Engineer: The target is the broad specificity phosphatase PhoE, a bacterial enzyme. Its sequence: MGAIYLVRHGQASFGAAEYDALSALGVEQATRLGAALKQRGLRVDRVISGPMRRHRQTAEACLTAMDLPAVWDEQPGWKEYDHDEMIARFDPRLSDPATRLAHFAHEPDPRRAFQTMFERATERWIGGDHDADYAESWPAFNARVSTALRTLAASMAPSQNALVFTSGGPVAVVTADLLRVPQRDAARINRIVANASLTKVLYSERGLYLSTFNEHSYFEGERHKQLITYR
The binder is an 83-residue minibinder, and this starting version is the first template: MSEDELIEILAKEFLEEALEIAREKGLWIAEEFIEDNLWGYARKQFKKIGGTGSADDFFEFYEKMKEYVLKVVKEEAEKLAKQ

This is the structural model for those sequences.
Amino acid sequence: MGAIYLVRHGQASFGAAEYDALSALGVEQATRLGAALKQRGLRVDRVISGPMRRHRQTAEACLTAMDLPAVWDEQPGWKEYDHDEMIARFDPRLSDPATRLAHFAHEPDPRRAFQTMFERATERWIGGDHDADYAESWPAFNARVSTALRTLAASMAPSQNALVFTSGGPVAVVTADLLRVPQRDAARINRIVANASLTKVLYSERGLYLSTFNEHSYFEGERHKQLITYR
Amino acid sequence: MSEDELIEILAKEFLEEALEIAREKGLWIAEEFIEDNLWGYARKQFKKIGGTGSADDFFEFYEKMKEYVLKVVKEEAEKLAKQ
């Protein structure tokens, strides 16, 4: 029996437009994860990264801290869902990432107004009544991630370990599927997946099993709470 | 010089930028700027003053600097809201 470790990327920069790079804290999180995995003695046989810059940067920092070569197989199946499209289909006035935040400048609490909008956009995407509006519907996203996981598992020899650098969305989809939680509840799971957390999936001839969800013990401690983020 | 006075001196350049963002773009965006950038800035400042202690020493230094910067930025935002 072997294992596939899903890593949510380190904290991404808020930036003017989008998540496109790790923050300095995000690099620190990935480095501390790598140090913890090295101290644990984890032997890594396969390294996979999603195609996004924040996935690759997390992989580089983590592997460097493990004293491993910063090389991986890049697989589009581990890409995050397209939140720009999700928002644009919900409200076309918000389609331009460069001006999106300005629409909330007049609100008494702009951050809360943005969060409420994002929750409604997510509910629309997951709800099923509007699947034809999206280039990648919620079911299509689930199928892509499920296929990426099954394909990876099928390619692994017995008793190997893989690291997969990805995002909260894929982690939530895998977790919901393996626990047989309704897919509509995957958004609730996604909300609590910490940056640079570990989710461990066991594979064998008998199937796939969730072993650990959202481990971030290497960030726990009286003086380390600032290391725990969800961005 | 007290530790608090040192923190204020070392934070000055960062704080000036955060205050400008708060005035131009509001408190939320200034808070996100601080979240994105203060960790790296504080690491550089800590190194400049010969900070070579444990990781816990840096975390305490960072936390004090963040508390100070956030306090001043929030006070500025409140002042602007009264105008």
Where on the target does it sit?

Analyst: Mostly through helices 2 and 3 of the binder. Along helix 2, the binder's W28 and I29 lie against the target's F14 and L101, with W28 also reaching P110, R111 and F114. The binder's E31, E32, E35 and D36 face the target's R111, R231 and Q11, and its W39 covers A24, L25, E28 and L227. On helix 3, the binder's D56, F59 and Y62 meet the target's R223, H224, L227 and Q226. So the site mixes greasy patches with several arginines. Everything here, poses and outcomes alike, is computed: a structure prediction model scores the interface of each variant, and nothing is measured.

Engineer: Start on helix 1. In a hypothetical where the template acquires A22→L, which direction would binding move?

Analyst: Probably nowhere; it is predicted to stay flat, and the template is unchanged. A22 has no steady contact with the target, and neither does L22. The extra greasy bulk probably has nothing on the target to press against.

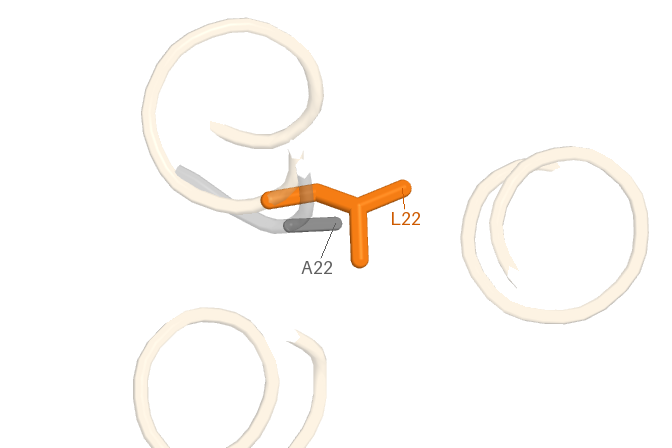
A22→L on the binder, old side chain gray and new one orange; no target residue is close enough to be drawn. Only one of the repeated predictions is pictured each time, with dashes for its possible hydrogen bonds; only those that persist from model to model count as bonds in the text.

Engineer: Now a paired replacement on helix 2, E32→K with D36→R. Does it hurt or help the binder's binding to the target?

Analyst: It hurts, by a large predicted margin, so the template stays. E32 touches the target's F14 and pairs with its R111 and R231; D36 also pairs with R231 and hydrogen-bonds through its side chain to the backbone of F14 and G15. With K32 and R36 the model finds no placement it trusts. Positive side chains facing the target's arginines would likely repel them, though the pair can't be split into separate costs.

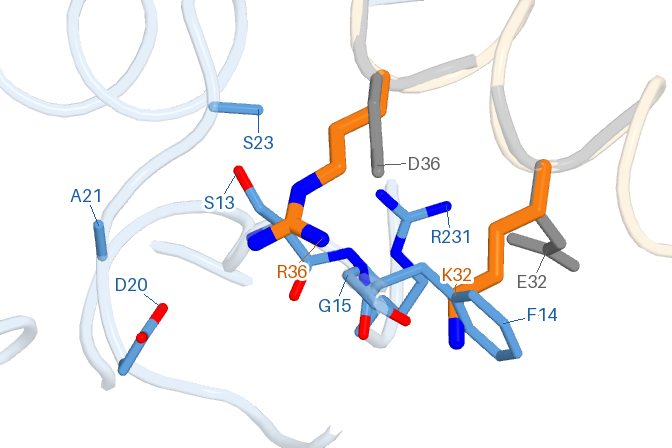
E32→K and D36→R laid onto the earlier pose, with the target's S13, F14, G15, D20, A21, S23 and R231.

Engineer: If I introduce E35→V, does binding go down?

Analyst: No, it is predicted to hold steady, and the template carries on as before. E35 hydrogen-bonds to the target's Q11 and lies against R231. V35 keeps the R231 contact but can't make the hydrogen bond. The binder's D56 and F59 also lose their contact with R223. The contacts alone would suggest some cost, and they don't explain why none appears.

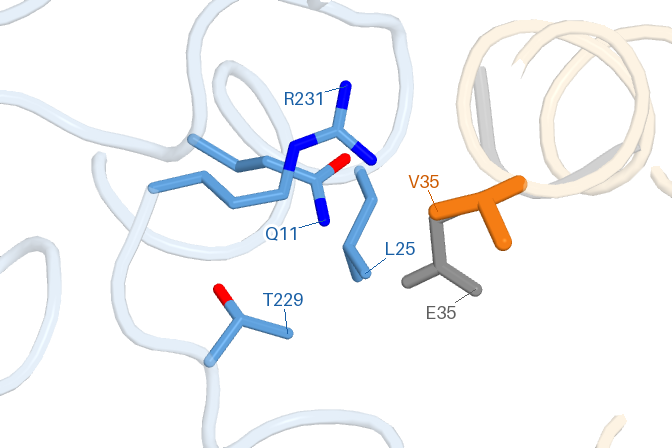
E35→V on the binder, with the target's Q11, L25, T229 and R231.

Engineer: In a hypothetical where the template acquires W28→K and F59→R together, which way does binding move?

Analyst: Downward, most likely, and far; the design is dropped. W28 fills a patch made by the target's F14, L101, P110, R111 and F114, while F59 covers R223, H224 and L227. Once both are replaced, the model has no reliable pose. Charged side chains are probably poor substitutes for aromatic ones on greasy surfaces, but this design doesn't show which replacement costs more.

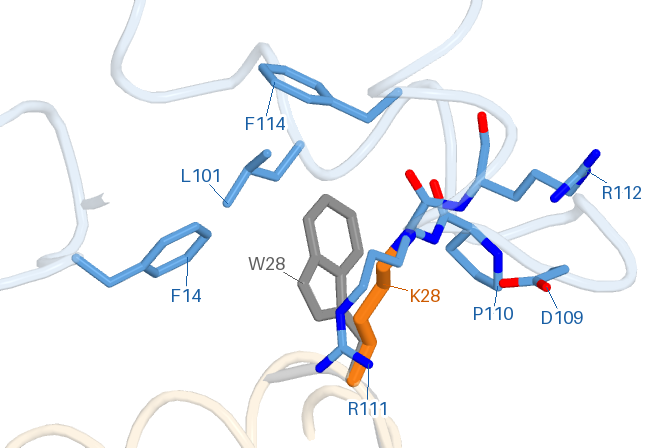
W28→K laid onto the earlier pose, with the target's F14, L101, D109, P110, R111, R112 and F114.

Engineer: Next, E32→Q with E35→W. Hurts or helps?

Analyst: Hurts, according to the prediction, though less severely than the last pair. The template remains. Both glutamates are gone from beside the target's R111, R231 and Q11, and neither new side chain has a dependable position. E35→V alone is flat, so losing that one charge isn't a sufficient explanation. The neutral Q32, the bulky W35 or the combination may be responsible.

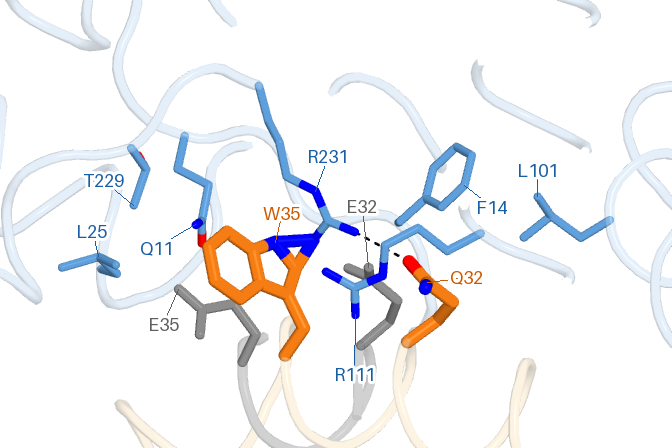
E32→Q and E35→W on the binder, with the target's Q11, F14, L25, L101, R111, T229 and R231.

Engineer: Over to helix 3. If I introduce Y62→F, does binding go down?

Analyst: No, it goes up in the prediction, and this design becomes the new template. Y62 lies against the target's Q226, and F62 does the same. The replacement removes only a hydroxyl, which has no recorded partner on the target. Having one less polar group to bury may help, but the contacts themselves look unchanged.

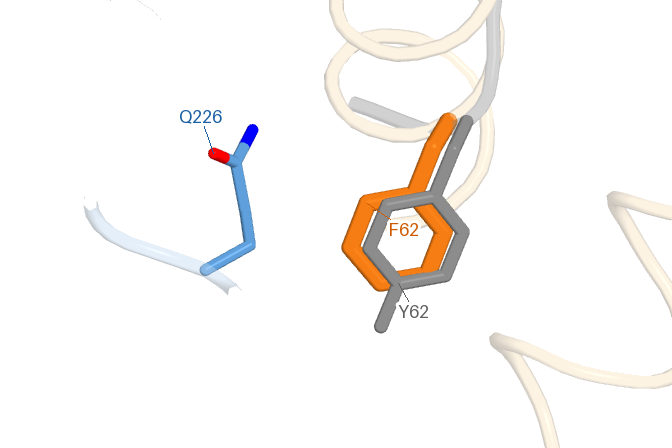
Y62→F on the binder, with the target's Q226.

Engineer: With F62 in place, suppose the template acquires I29→W and G40→F. Which direction?

Analyst: Downward, most likely, by a large margin, so the F62 design remains the template. I29 rests on the target's L101, and G40 makes only marginal contact with A24. Neither W29 nor F40 has a trustworthy pose. Both add considerable bulk, perhaps more than a close-fitting interface can absorb, but the two effects aren't separated.

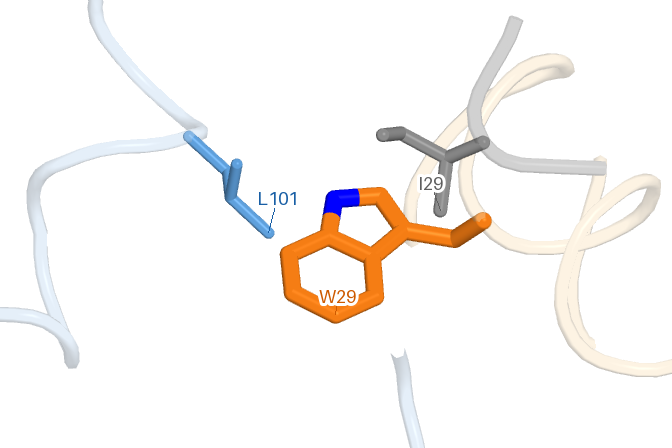
I29→W on the binder, with the target's L101.

Engineer: Try A22→L again, now on the F62 template. Hurts or helps?

Analyst: Neither; the predicted binding is again about the same, and the template doesn't change. Position 22 still has no steady target contact with either side chain. The binder's E60 loses a salt bridge with the target's R223, with no visible penalty. As before, the position seems too remote to matter.

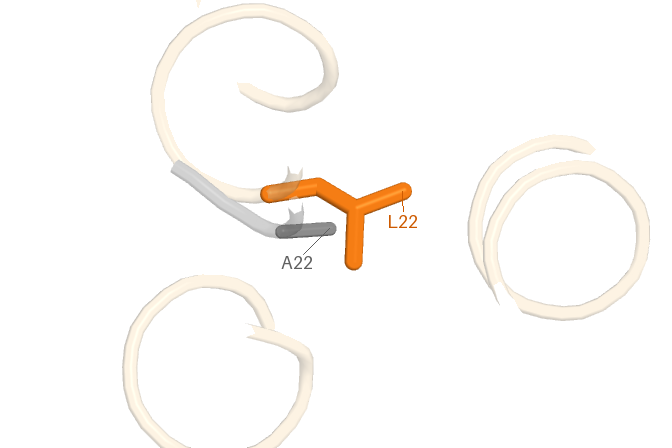
A22→L on the F62 template; no target residue is close enough to be drawn.

Engineer: If I introduce E3→T and E32→Y together, does binding go down?

Analyst: No, it is predicted to go up, and the pair joins F62 in the new template. Position 3 has no steady target contact before or after. E32 pairs with the target's R111 and R231; Y32 instead lies on F14 and R111 and hydrogen-bonds to R111. Around it, the binder's E35 now pairs with both arginines, E31 loses its bridge to R111, and W28 gains F104. An aromatic ring probably suits this mixed surface, though the gain belongs to the pair.

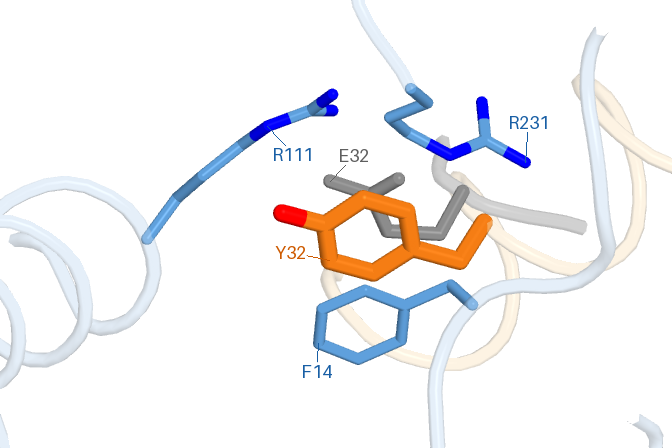
E32→Y on the binder, with the target's F14, R111 and R231.

Engineer: In a hypothetical where this template acquires W28→K alone, which direction would binding move?

Analyst: Downward, most likely, and steeply; W28 stays in the template. The tryptophan touches the target's L101, F104, P110, R111 and F114. K28 reaches only D109, and the whole pose shifts: the binder's I29 leaves L101, while Y32 leaves F14 and turns to D109 and P110. This isolates the replacement. Lysine can sit near an acidic residue, but it probably can't replace a broad aromatic face on a greasy patch.

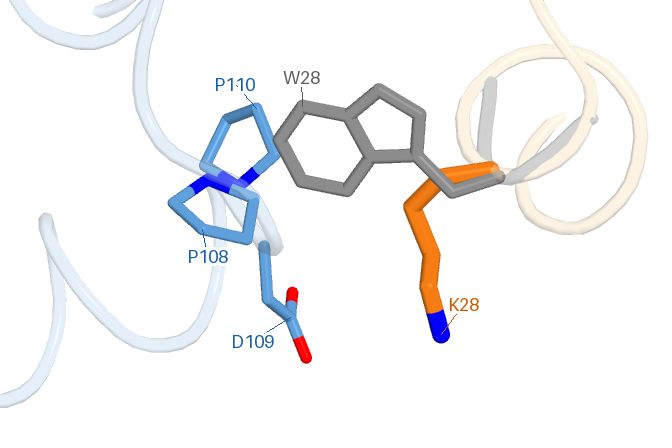
W28→K with the old binder laid onto the new pose, showing the target's P108, D109 and P110.

Engineer: Helix 3 again: A55→D. Does it hurt or help?

Analyst: Helps, by a large predicted margin, and D55 enters the template. A55 has no steady target contact, whereas D55 forms a salt bridge with the target's R32. Nearby, the hydrogen bond to Q226 passes from the binder's E63 to its K66. The likeliest reason is simple charge matching, an acid placed beside an arginine that this position had left unused.

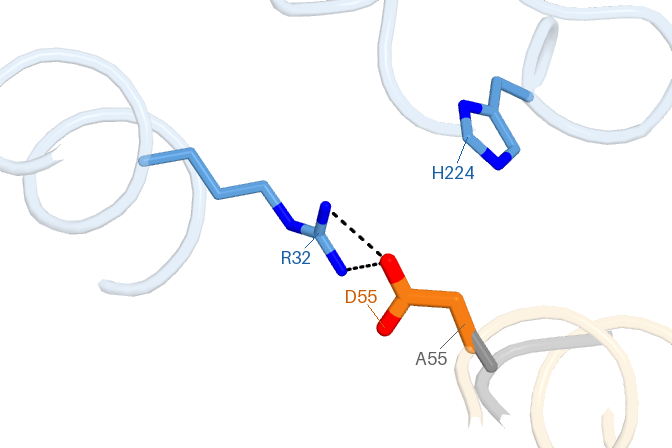
A55→D on the binder, with the target's R32 and H224.

Engineer: If I introduce D36→T, does binding go down?

Analyst: Yes, it is predicted to drop, so D36 is kept. D36 touches the target's S13 and F14, hydrogen-bonds to the backbone of F14 and pairs with R231. T36 retains the F14 contacts, including that hydrogen bond, but loses S13 and the salt bridge. Threonine is polar but uncharged, so the missing charge opposite R231 is a plausible reason.

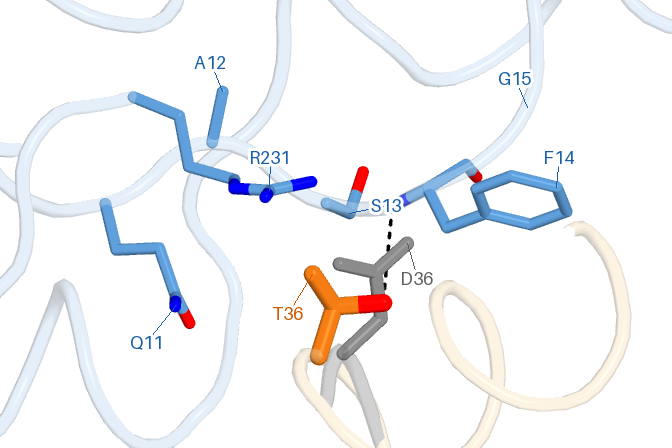
D36→T on the binder, with the target's Q11, A12, S13, F14, G15 and R231.

Engineer: In a hypothetical where the template acquires E35→Q, which direction?

Analyst: Downward, most likely; the template keeps E35. In this template E35 pairs with both R111 and R231 of the target, while Q35 manages only a hydrogen bond to R231. The binder's K66 also lets go of Q226. Glutamine is nearly the same size but neutral, so charge probably matters here. In the starting design, where V35 is tolerated, E35 has no bridge to R111.

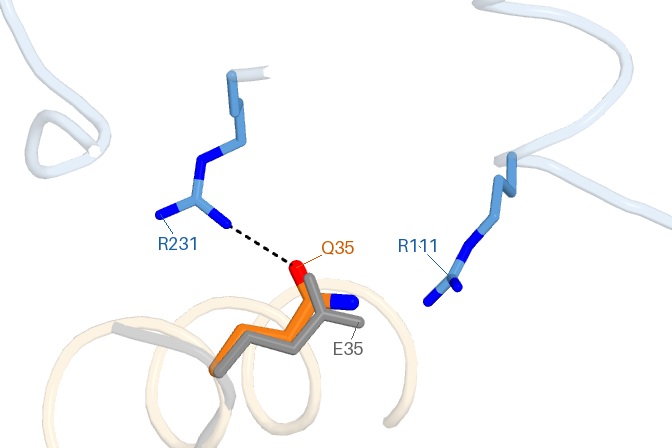
E35→Q on the binder, with the target's R111 and R231.

Engineer: Does F59→V hurt or help?

Analyst: Hurts, with a large predicted loss, and the template stands. F59 covers the target's R223, H224 and L227; V59 touches only R223. The binder's W39 also loses its hydrogen bond to E28. Valine is greasy too, so the likely problem is size: it is too small to cover the same surface.

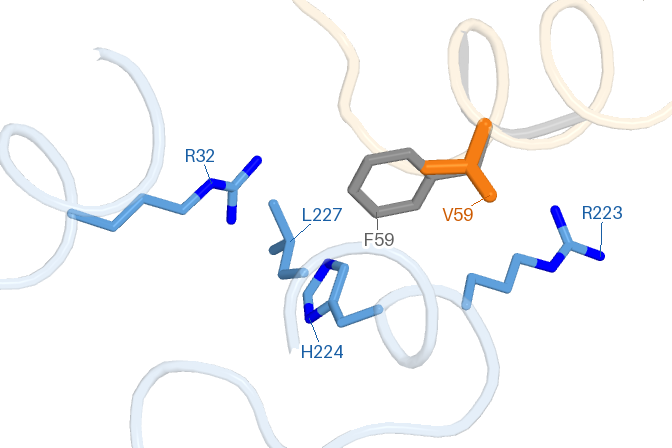
F59→V on the binder, with the target's R32, R223, H224 and L227.

Engineer: If I introduce E60→G, does binding go down?

Analyst: No, it holds steady in the prediction, and the template is unchanged. Both E60 and G60 merely graze the target's R223. With so little contact to begin with, there is probably little to lose.

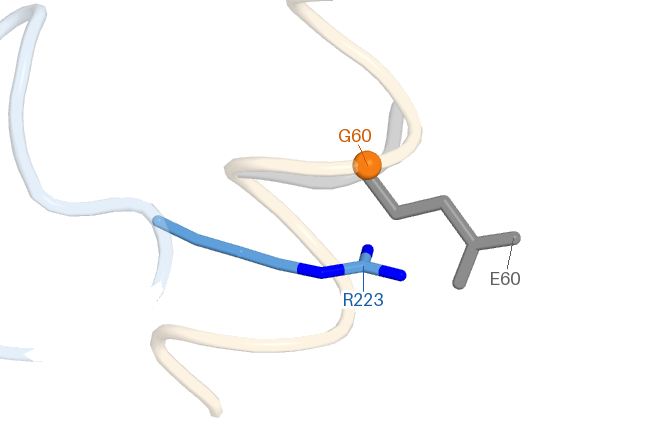
E60→G on the binder, with the target's R223.

Engineer: Back to position 62. Should the template acquire F62→M, which way does binding move?

Analyst: Downward, most likely, so F62 stays. The phenylalanine lies against the target's Q226, but M62 makes only fleeting contact, and the binder's K66 loses its hydrogen bond to the same residue. Methionine is greasy but not aromatic, which suggests that the flat ring is the better fit.

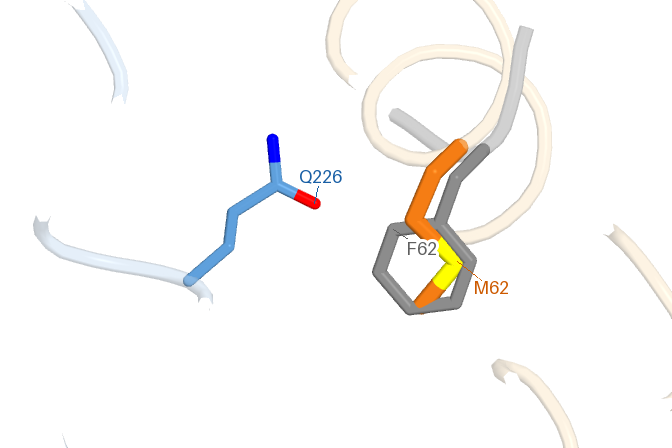
F62→M on the binder, with the target's Q226.

Engineer: And Y32→I: hurts or helps?

Analyst: Neither, as predicted; binding is about the same and Y32 remains in the template. I32 keeps the contact with the target's F14 but gives up R111, including the hydrogen bond. Elsewhere, the binder's D36 loses F14, and E63 replaces K66 at Q226. The greasy contact with F14 may be enough at this position, with the tyrosine's hydrogen bond dispensable.

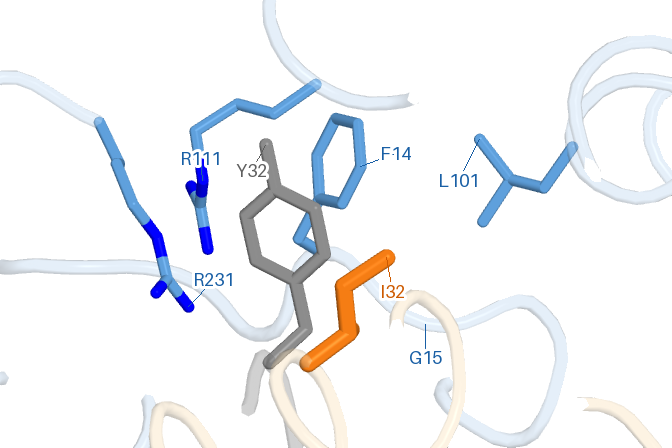
Y32→I on the binder, with the target's F14, G15, L101, R111 and R231.

Engineer: So which design finishes as the best?

Analyst: The one that takes in A55→D. Against the start it carries E3→T, E32→Y, A55→D and Y62→F, and its predicted binding is far better. Its sequence: MSTDELIEILAKEFLEEALEIAREKGLWIAEYFIEDNLWGYARKQFKKIGGTGSDDDFFEFFEKMKEYVLKVVKEEAEKLAKQ

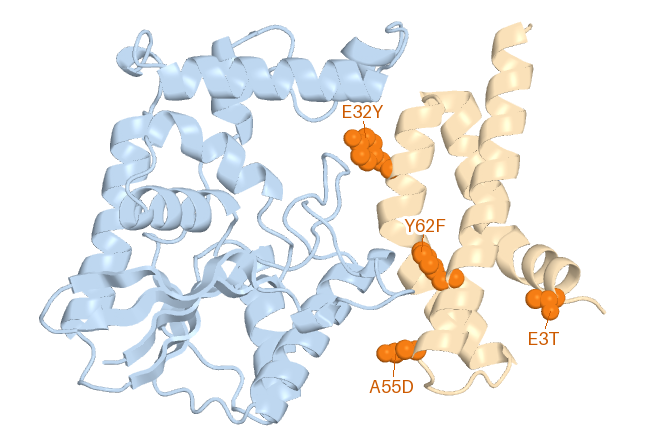
The whole final complex, target pale blue and binder pale orange, with the side chains that differ from the start as orange spheres.

Engineer: What does this target want from a binder?

Analyst: The predictions favor large aromatic side chains at the greasy contacts. W28 belongs against the target's L101, F104, P110, R111 and F114, and lysine there is costly even on its own. F59 needs its full size over R223, H224 and L227. At position 62, phenylalanine beats both tyrosine and methionine against Q226.

The second need is negative charge facing the target's arginines. D36 serves R231, and threonine falls short. D55 serves R32 and brings the largest gain of any single replacement. E35 serves R111 and R231 in the final design, where glutamine is worse, though valine is tolerated in the starting context. Position 32 is more forgiving: tyrosine and isoleucine come out level, so contact with F14 seems to matter more than a hydrogen bond to R111. Tyrosine's advantage over glutamate there is less certain, because it arrives with E3→T.

What to avoid is positive charge facing those arginines, as the K32 and R36 pair suggests, and probably extra bulk at positions 29 and 40, although those two are only tried together. Positions 22 and 60 appear neutral to the replacements tried, so they offer little leverage on binding.